Client: How does a binder grip a surface where hydrophobic patches lie among arginines and lysines? It has to cover the nonpolar parts without leaving those charges buried and unpaired. My target is a lipocalin-like domain-containing protein from Rhodospirillales, and the design is a 66-residue helical minibinder.

Target sequence: MTSTNPLIGTWRVVSFTRFNKEGVAGQPLGAHPSGYAVFDATGHAFIQLGRSPNDGGFPDEIAKSLMCYFGPYSISGDKVRVTVEASNMADYLGSVQERNFEVSGDAMTIGTPGKYQAKLQRVT

Starting binder: MKKFRKILQKMSIEDIEILYDKFYDYFWDKIMAAENSPDAAQYFFQQQLYDDIFDDVLKEKKKEEQ

Consultant: Every structure and effect on binding we discuss is a computed prediction, with no measurement behind it. The binder meets the target mainly through its second and third helices. Its aromatic side chains cover strands and loops, while its aspartates pair with target Arg18, Lys21, Lys64, Arg99 and Lys115. Each candidate mutates the binder and is compared with the baseline, the best design so far.

Client: The first candidate has D21N in helix 2, with A41L and Q48Y in helix 3. How does it fare?

Consultant: The predicted effect is strongly negative. In the baseline, Asp21 forms a salt bridge with target Lys21, Ala41 sits against target Arg51 and Ser65, and Gln48 hydrogen-bonds to target Tyr116. Losing a charge or adding bulk could hurt, but the candidate has no reliable bound structure to inspect.

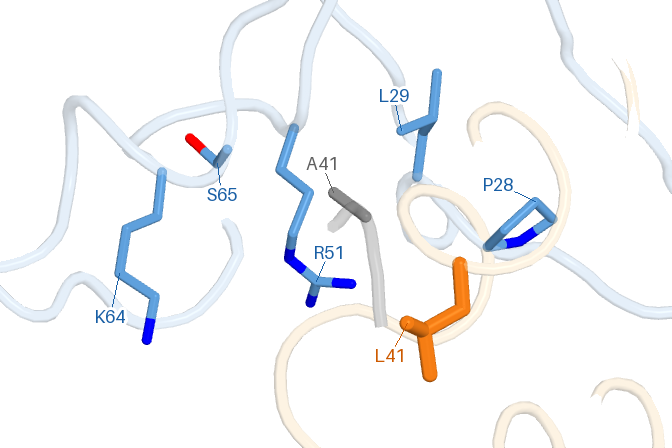
A41L, overlaid on the baseline pose near target Arg51, Lys64 and Ser65, with the old side chain gray, the new one orange and target residues blue. Only one of the repeated predictions is pictured each time, with dashes for its possible hydrogen bonds; only those that persist from model to model count as bonds in the text.

Client: What about W28L in helix 2, with F44M and F45Y in helix 3?

Consultant: That set is predicted to be deleterious. Three rings change at once: Trp28 lies over the target strands around Phe19 and Val24, Phe44 touches target Phe16, Arg18 and Pro28, and Phe45 nestles among target Leu29, Leu66, Met67 and Met89. The binder's placement becomes uncertain, and no single mutation can be blamed.

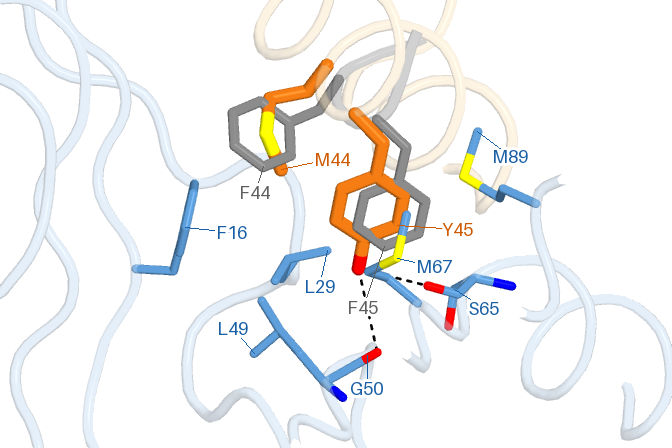
F45Y and F44M beside target Phe16, Leu29, Met67 and Met89.

Client: And E35Q, in the loop between those helices, with A41L and Q48F?

Consultant: Strongly deleterious, by prediction. Glu35 originally bonds to target Arg51 through its backbone, which glutamine could also do, whereas phenylalanine cannot keep Gln48's hydrogen bond. No clear binding mode emerges. Both candidates with A41L fall far, which suggests crowding, but both also put a ring at position 48.

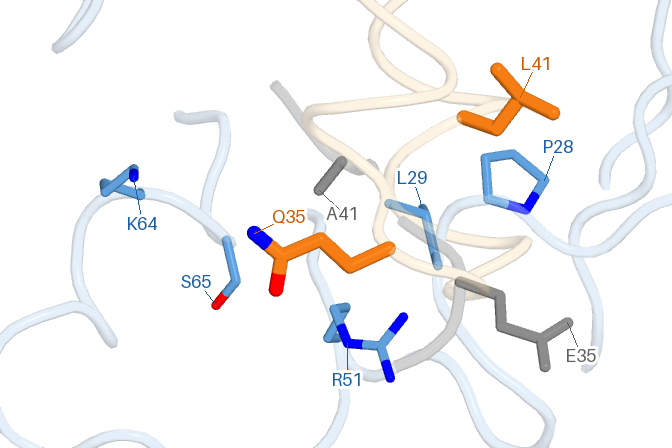
E35Q and A41L, overlaid on the baseline pose near target Pro28, Arg51 and Ser65.

Client: What does F45W do alone?

Consultant: It is predicted to be neutral. Tryptophan keeps target Leu29, Met67 and Met89, loses Leu66, reaches Phe16 and Leu49, and hydrogen-bonds to the target's Ser65 backbone. The pocket seems to accept a larger ring without rewarding it, so Phe45 stays.

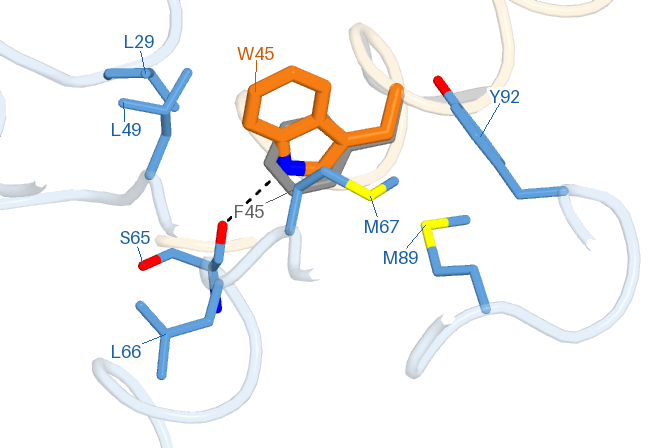
F45W among target Leu29, Leu49, Ser65, Met67 and Met89.

Client: How about Q47R, in helix 3?

Consultant: Here the predicted effect is negative. Gln47 rests against target Arg18 and hydrogen-bonds to it. Arginine would put one positive charge beside another, a plausible cause, although the new geometry is unresolved.

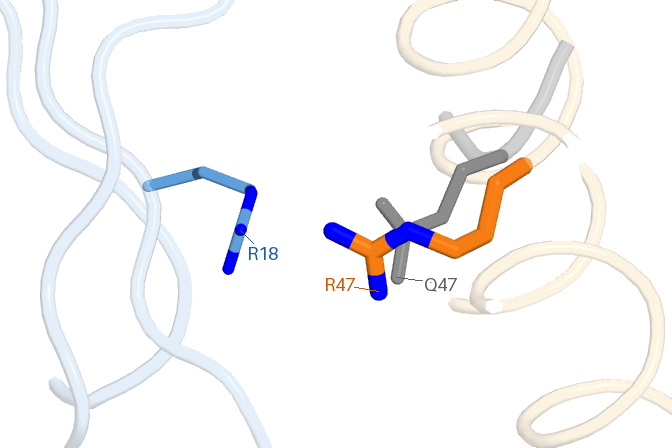
Q47R next to target Arg18.

Client: Suppose W28N and F44W come with P38K, near the start of helix 3.

Consultant: Together they are predicted to be deleterious. Pro38 normally fits against target Phe58, Glu61 and Lys64. The candidate swaps that compact ring for a flexible cation, shrinks residue 28 and enlarges residue 44. It has no dependable pose, and these effects cannot be separated.

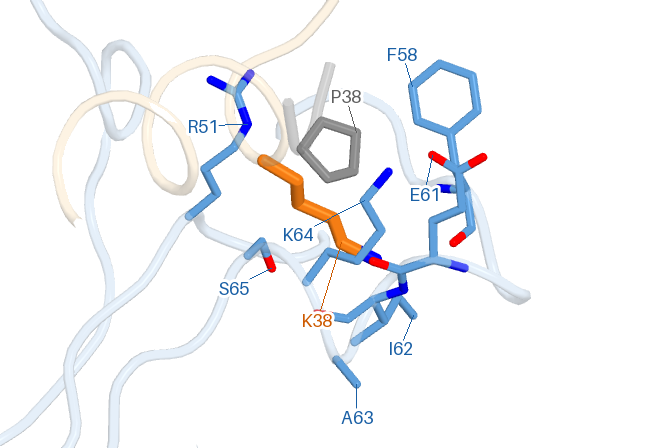
P38K, overlaid on the baseline pose near target Phe58, Glu61 and Lys64.

Client: What happens with D21E?

Consultant: Essentially no change is predicted. Glutamate keeps the salt bridge to target Lys21, though it loses aspartate's packing against it. The flexible lysine can apparently meet an acid of either length. Asp21 is retained.

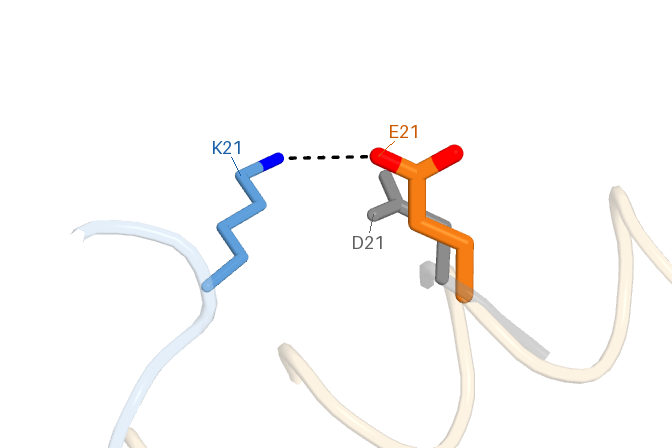
D21E next to target Lys21.

Client: And W28F?

Consultant: This mutation is predicted to be neutral too. Phenylalanine still covers target Arg18, Phe19 and Asn20, but no longer reaches target Val24 through Gly26. Elsewhere, Gln48 loses its bond to target Tyr116. A single ring seems sufficient, but offers no reason to replace Trp28.

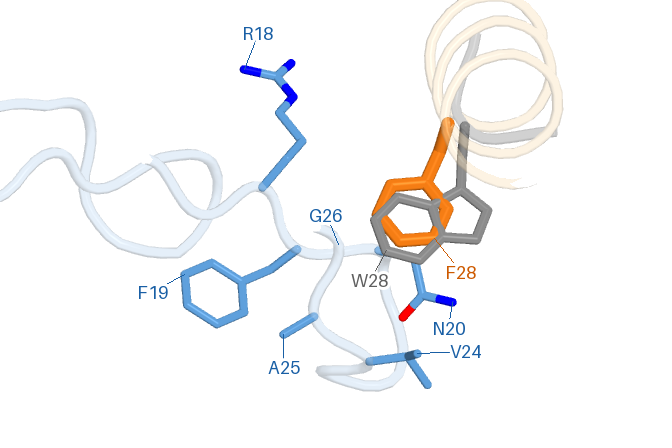
W28F beside target Arg18 through Asn20 and Val24 through Gly26.

Client: What of D25L in helix 2, with F44Y and L49E in helix 3?

Consultant: The prediction is a large negative effect. Leucine cannot keep Asp25's salt bridge to target Lys21, and residue 44 gains a hydroxyl. Leu49 lies against target Asp91 and Tyr92, so glutamate there would face another acid. Any of these might contribute, and the modelled complex is too uncertain to say more.

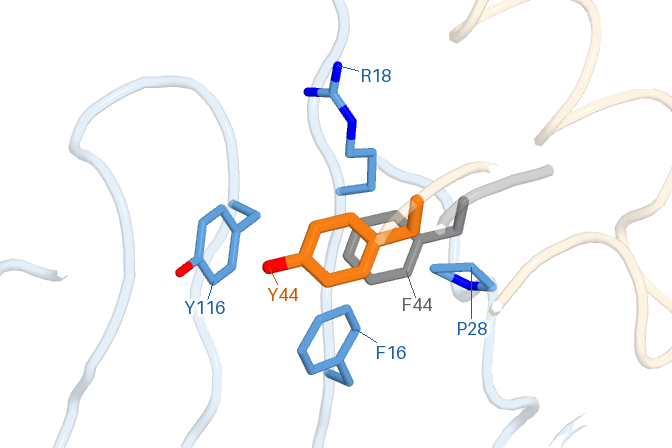
F44Y among target Phe16, Arg18, Pro28 and Tyr116.

Client: How does W28K compare with the baseline?

Consultant: It is predicted to be deleterious, and the binder finds no convincing placement. Lysine removes the flat surface covering the target strands and brings a positive charge near target Arg18. Since phenylalanine is tolerated, the position probably prefers an uncharged ring.

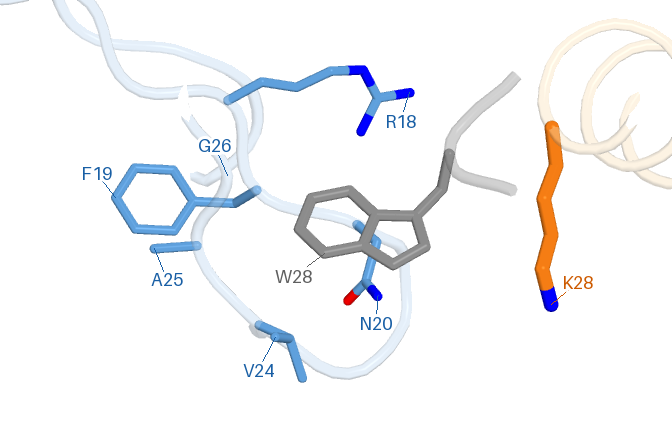
W28K beside target Arg18, Phe19, Asn20 and Val24.

Client: Next is M32L in helix 2, with A41W and D52T in helix 3.

Consultant: Their predicted effect is negative. Met32 only grazes target Gly26, but Asp52 has a salt bridge to target Arg99 that threonine cannot make, and tryptophan may be too large for Ala41's place against target Ser65. With no trustworthy new pose, both explanations remain guesses.

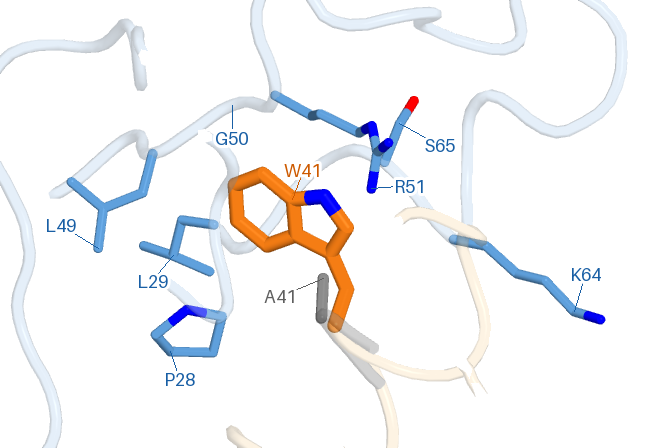
A41W among target Leu29, Arg51, Lys64 and Ser65.

Client: What about D21A and Y24V in helix 2, plus L49Y?

Consultant: This candidate is predicted to be deleterious. Tyr24 lies along target Arg18 through Lys21 and hydrogen-bonds to the target backbone at Phe19 and Lys115. Valine has neither that reach nor a polar group. Asp21's charge also goes and residue 49 grows, so the cause is unclear, as is the resulting binding mode.

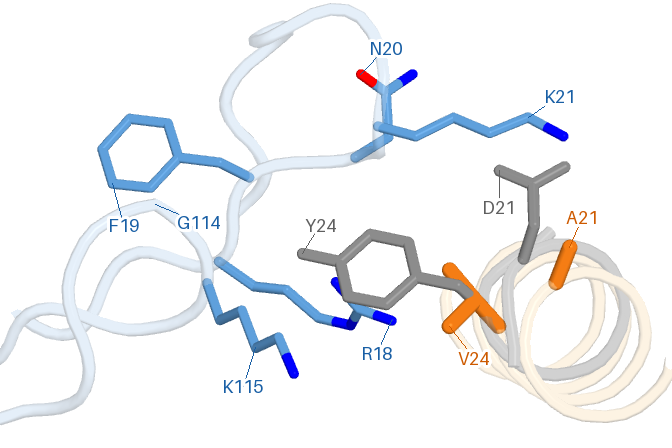
Y24V and D21A near target Phe19, Lys21 and Lys115.

Client: And K59E, toward the end of helix 3?

Consultant: The prediction is neutral. Lys59 sits near the like charge of target Lys79, while glutamate makes no lasting contact. Any repulsion at this edge seems to cost little, perhaps because water screens it.

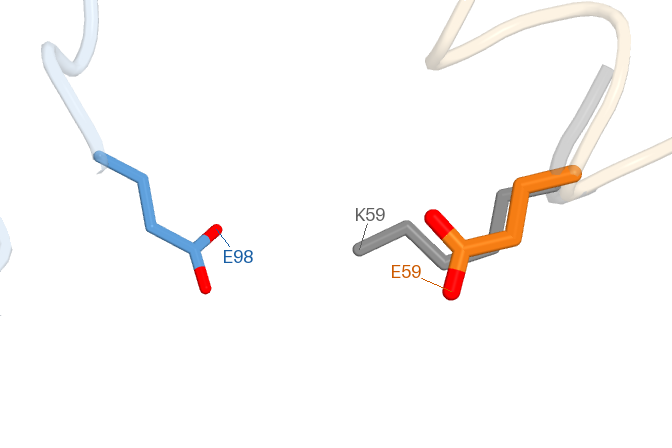
K59E with target Glu98.

Client: What if it is K59R instead?

Consultant: Again, no real change is predicted. Arginine ends up near target Arg81, exchanging one positive neighbor for another. The starting design is still the baseline.

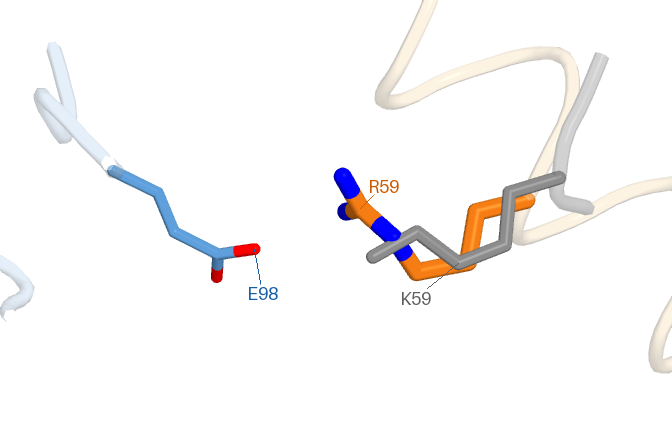
K59R with target Glu98.

Client: How does F44N do?

Consultant: The predicted effect is strongly positive. Asparagine keeps phenylalanine's contacts with target Phe16 and Pro28, and hydrogen-bonds to target Arg18 where the ring simply leaned on it. An amide oxygen may suit that guanidinium group better. The gain comes even though Tyr24 loses packing against target Arg18 and Phe19, and Asp39 loses its salt bridge to target Lys64. Methionine, tryptophan and tyrosine at 44 appear only alongside other mutations, so those candidates never show that phenylalanine is needed. F44N enters the baseline.

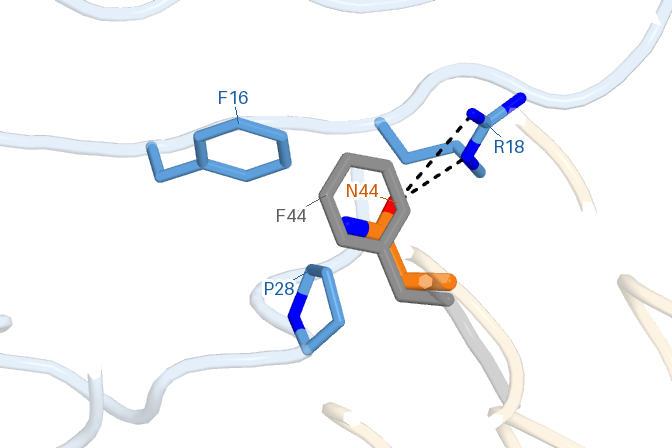
F44N among target Phe16, Arg18 and Pro28.

Client: On that baseline, what does Q48M do?

Consultant: It is predicted to be beneficial. Methionine gives up glutamine's hydrogen bond to target Tyr116 but lies against both that ring and target Phe16. A flexible nonpolar chain probably suits this aromatic patch, where the rigid rings in the earlier combinations may not. Salt bridges also form from Asp39 to target Lys64 and from Lys59 to target Glu98. Q48M is carried forward.

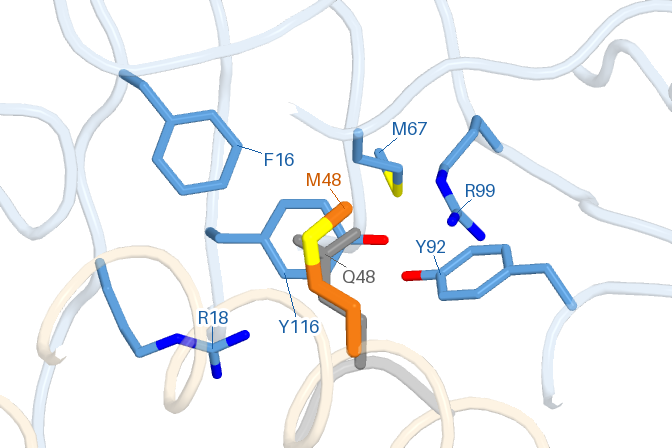
Q48M among target Phe16, Met67, Tyr92 and Tyr116.

Client: And Q46M, on the same helix?

Consultant: That one is predicted to be neutral. Gln46 hardly reaches target Met89 and Asp91, and methionine settles against both, while binder Ala40 loses contact with target Pro28. The extra packing brings no net gain, so the baseline stands.

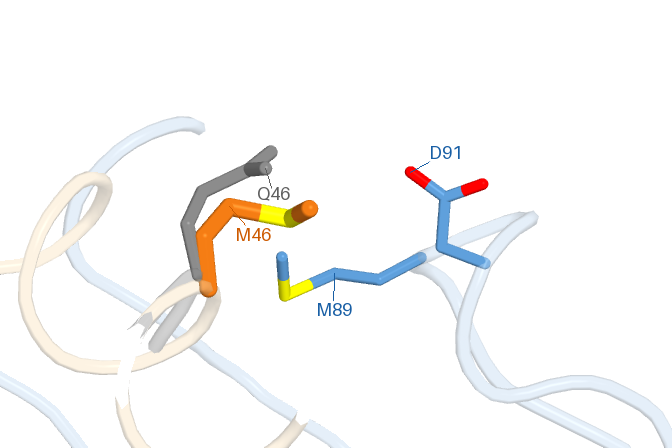
Q46M beside target Met89 and Asp91.

Client: What if Y24R, Q46M and Q47G come together?

Consultant: The combination has a positive predicted effect. Tyr24 hydrogen-bonds to target Arg18 and the target backbone at Phe19 and Lys115. Arg24 instead bonds to the target backbone at Phe19, Asn20 and Gly114, despite the nearby charge of target Lys115. Met46 again meets target Met89 and Asp91. Gly47 gives up glutamine's bond to target Arg18, which gains contact with binder Ile31 and a bond to the Asn44 backbone. Binder Tyr20, Trp28 and Ala40 each lose some packing.

Since Q46M alone is neutral, arginine's backbone bonds or the room left by glycine may explain the gain, but neither mutation is isolated. All three join the baseline.

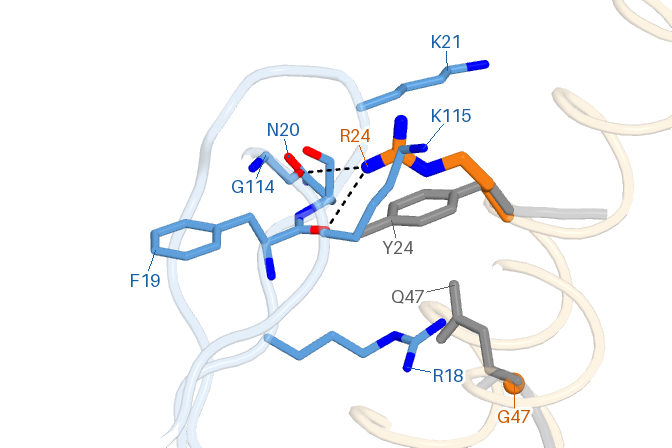
Y24R and Q47G near target Arg18, Phe19, Asn20, Gly114 and Lys115.

Client: How about F45L?

Consultant: It is predicted to be strongly deleterious. Phe45 contacts target Leu29, Leu49, Ser65, Leu66, Met67 and Met89. Leucine reaches only the methionines, though its backbone still bonds to target Tyr92. Pro38 also parts from target Phe58, Met46 from target Met89, and Asp39 from target Lys64. With tryptophan tolerated earlier, the likely lesson is that this pocket needs the bulk of a ring as well as hydrophobicity. Phe45 stays.

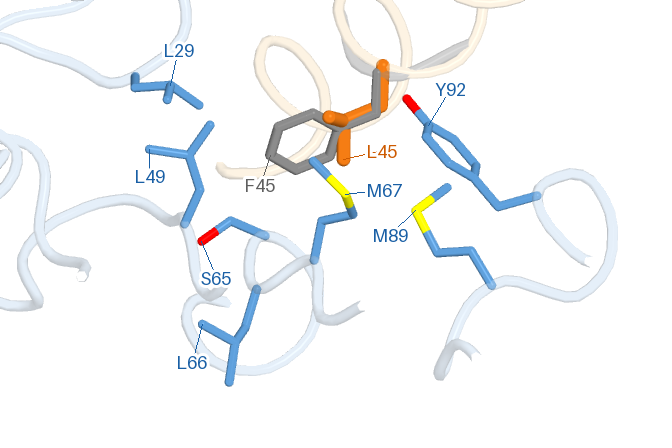
F45L among target Leu29, Leu49, Leu66, Met67 and Met89.

Client: Which design is best overall?

Consultant: The one carrying Y24R, F44N, Q46M, Q47G and Q48M. Its predicted binding is far better than the starting design's, and its interface is modelled with confidence.

Final binder: MKKFRKILQKMSIEDIEILYDKFRDYFWDKIMAAENSPDAAQYNFMGMLYDDIFDDVLKEKKKEEQ

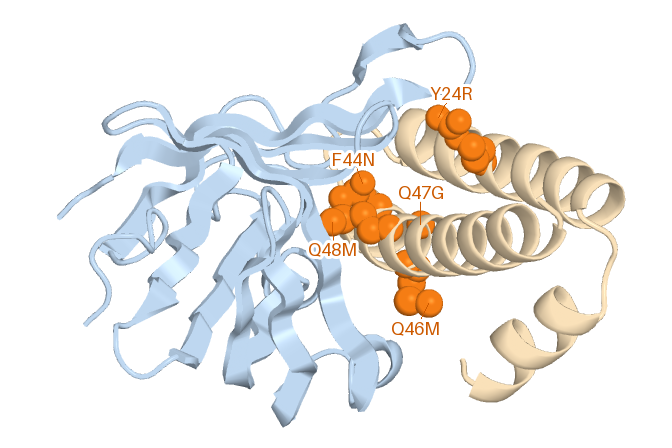
The final complex, with the target pale blue, the binder pale orange and the side chains that differ from the start as orange spheres.

Client: So what does this target want from a binder?

Consultant: The predictions favor an aromatic anchor at binder position 45, in the pocket of target Leu29, Met67 and Met89, and another at 28 across the strands. Phenylalanine or tryptophan serves at either. The clearest gains come from a small amide at 44, bonding to target Arg18, and a flexible nonpolar chain at 48, against target Phe16 and Tyr116. A long hydrogen-bond donor at 24 is favored as part of a set with Met46 and Gly47. Around these, the best design keeps acids at 21, 25, 39, 51, 52 and 55 facing the target's lysines and arginines, while the charge at 59 matters little.

They disfavor shrinking residue 45 to leucine and placing a positive charge at 28 or 47, near target Arg18. Bulk at 41, rings at 48 and an acid at 49 also look risky, though that evidence comes only from combined mutations.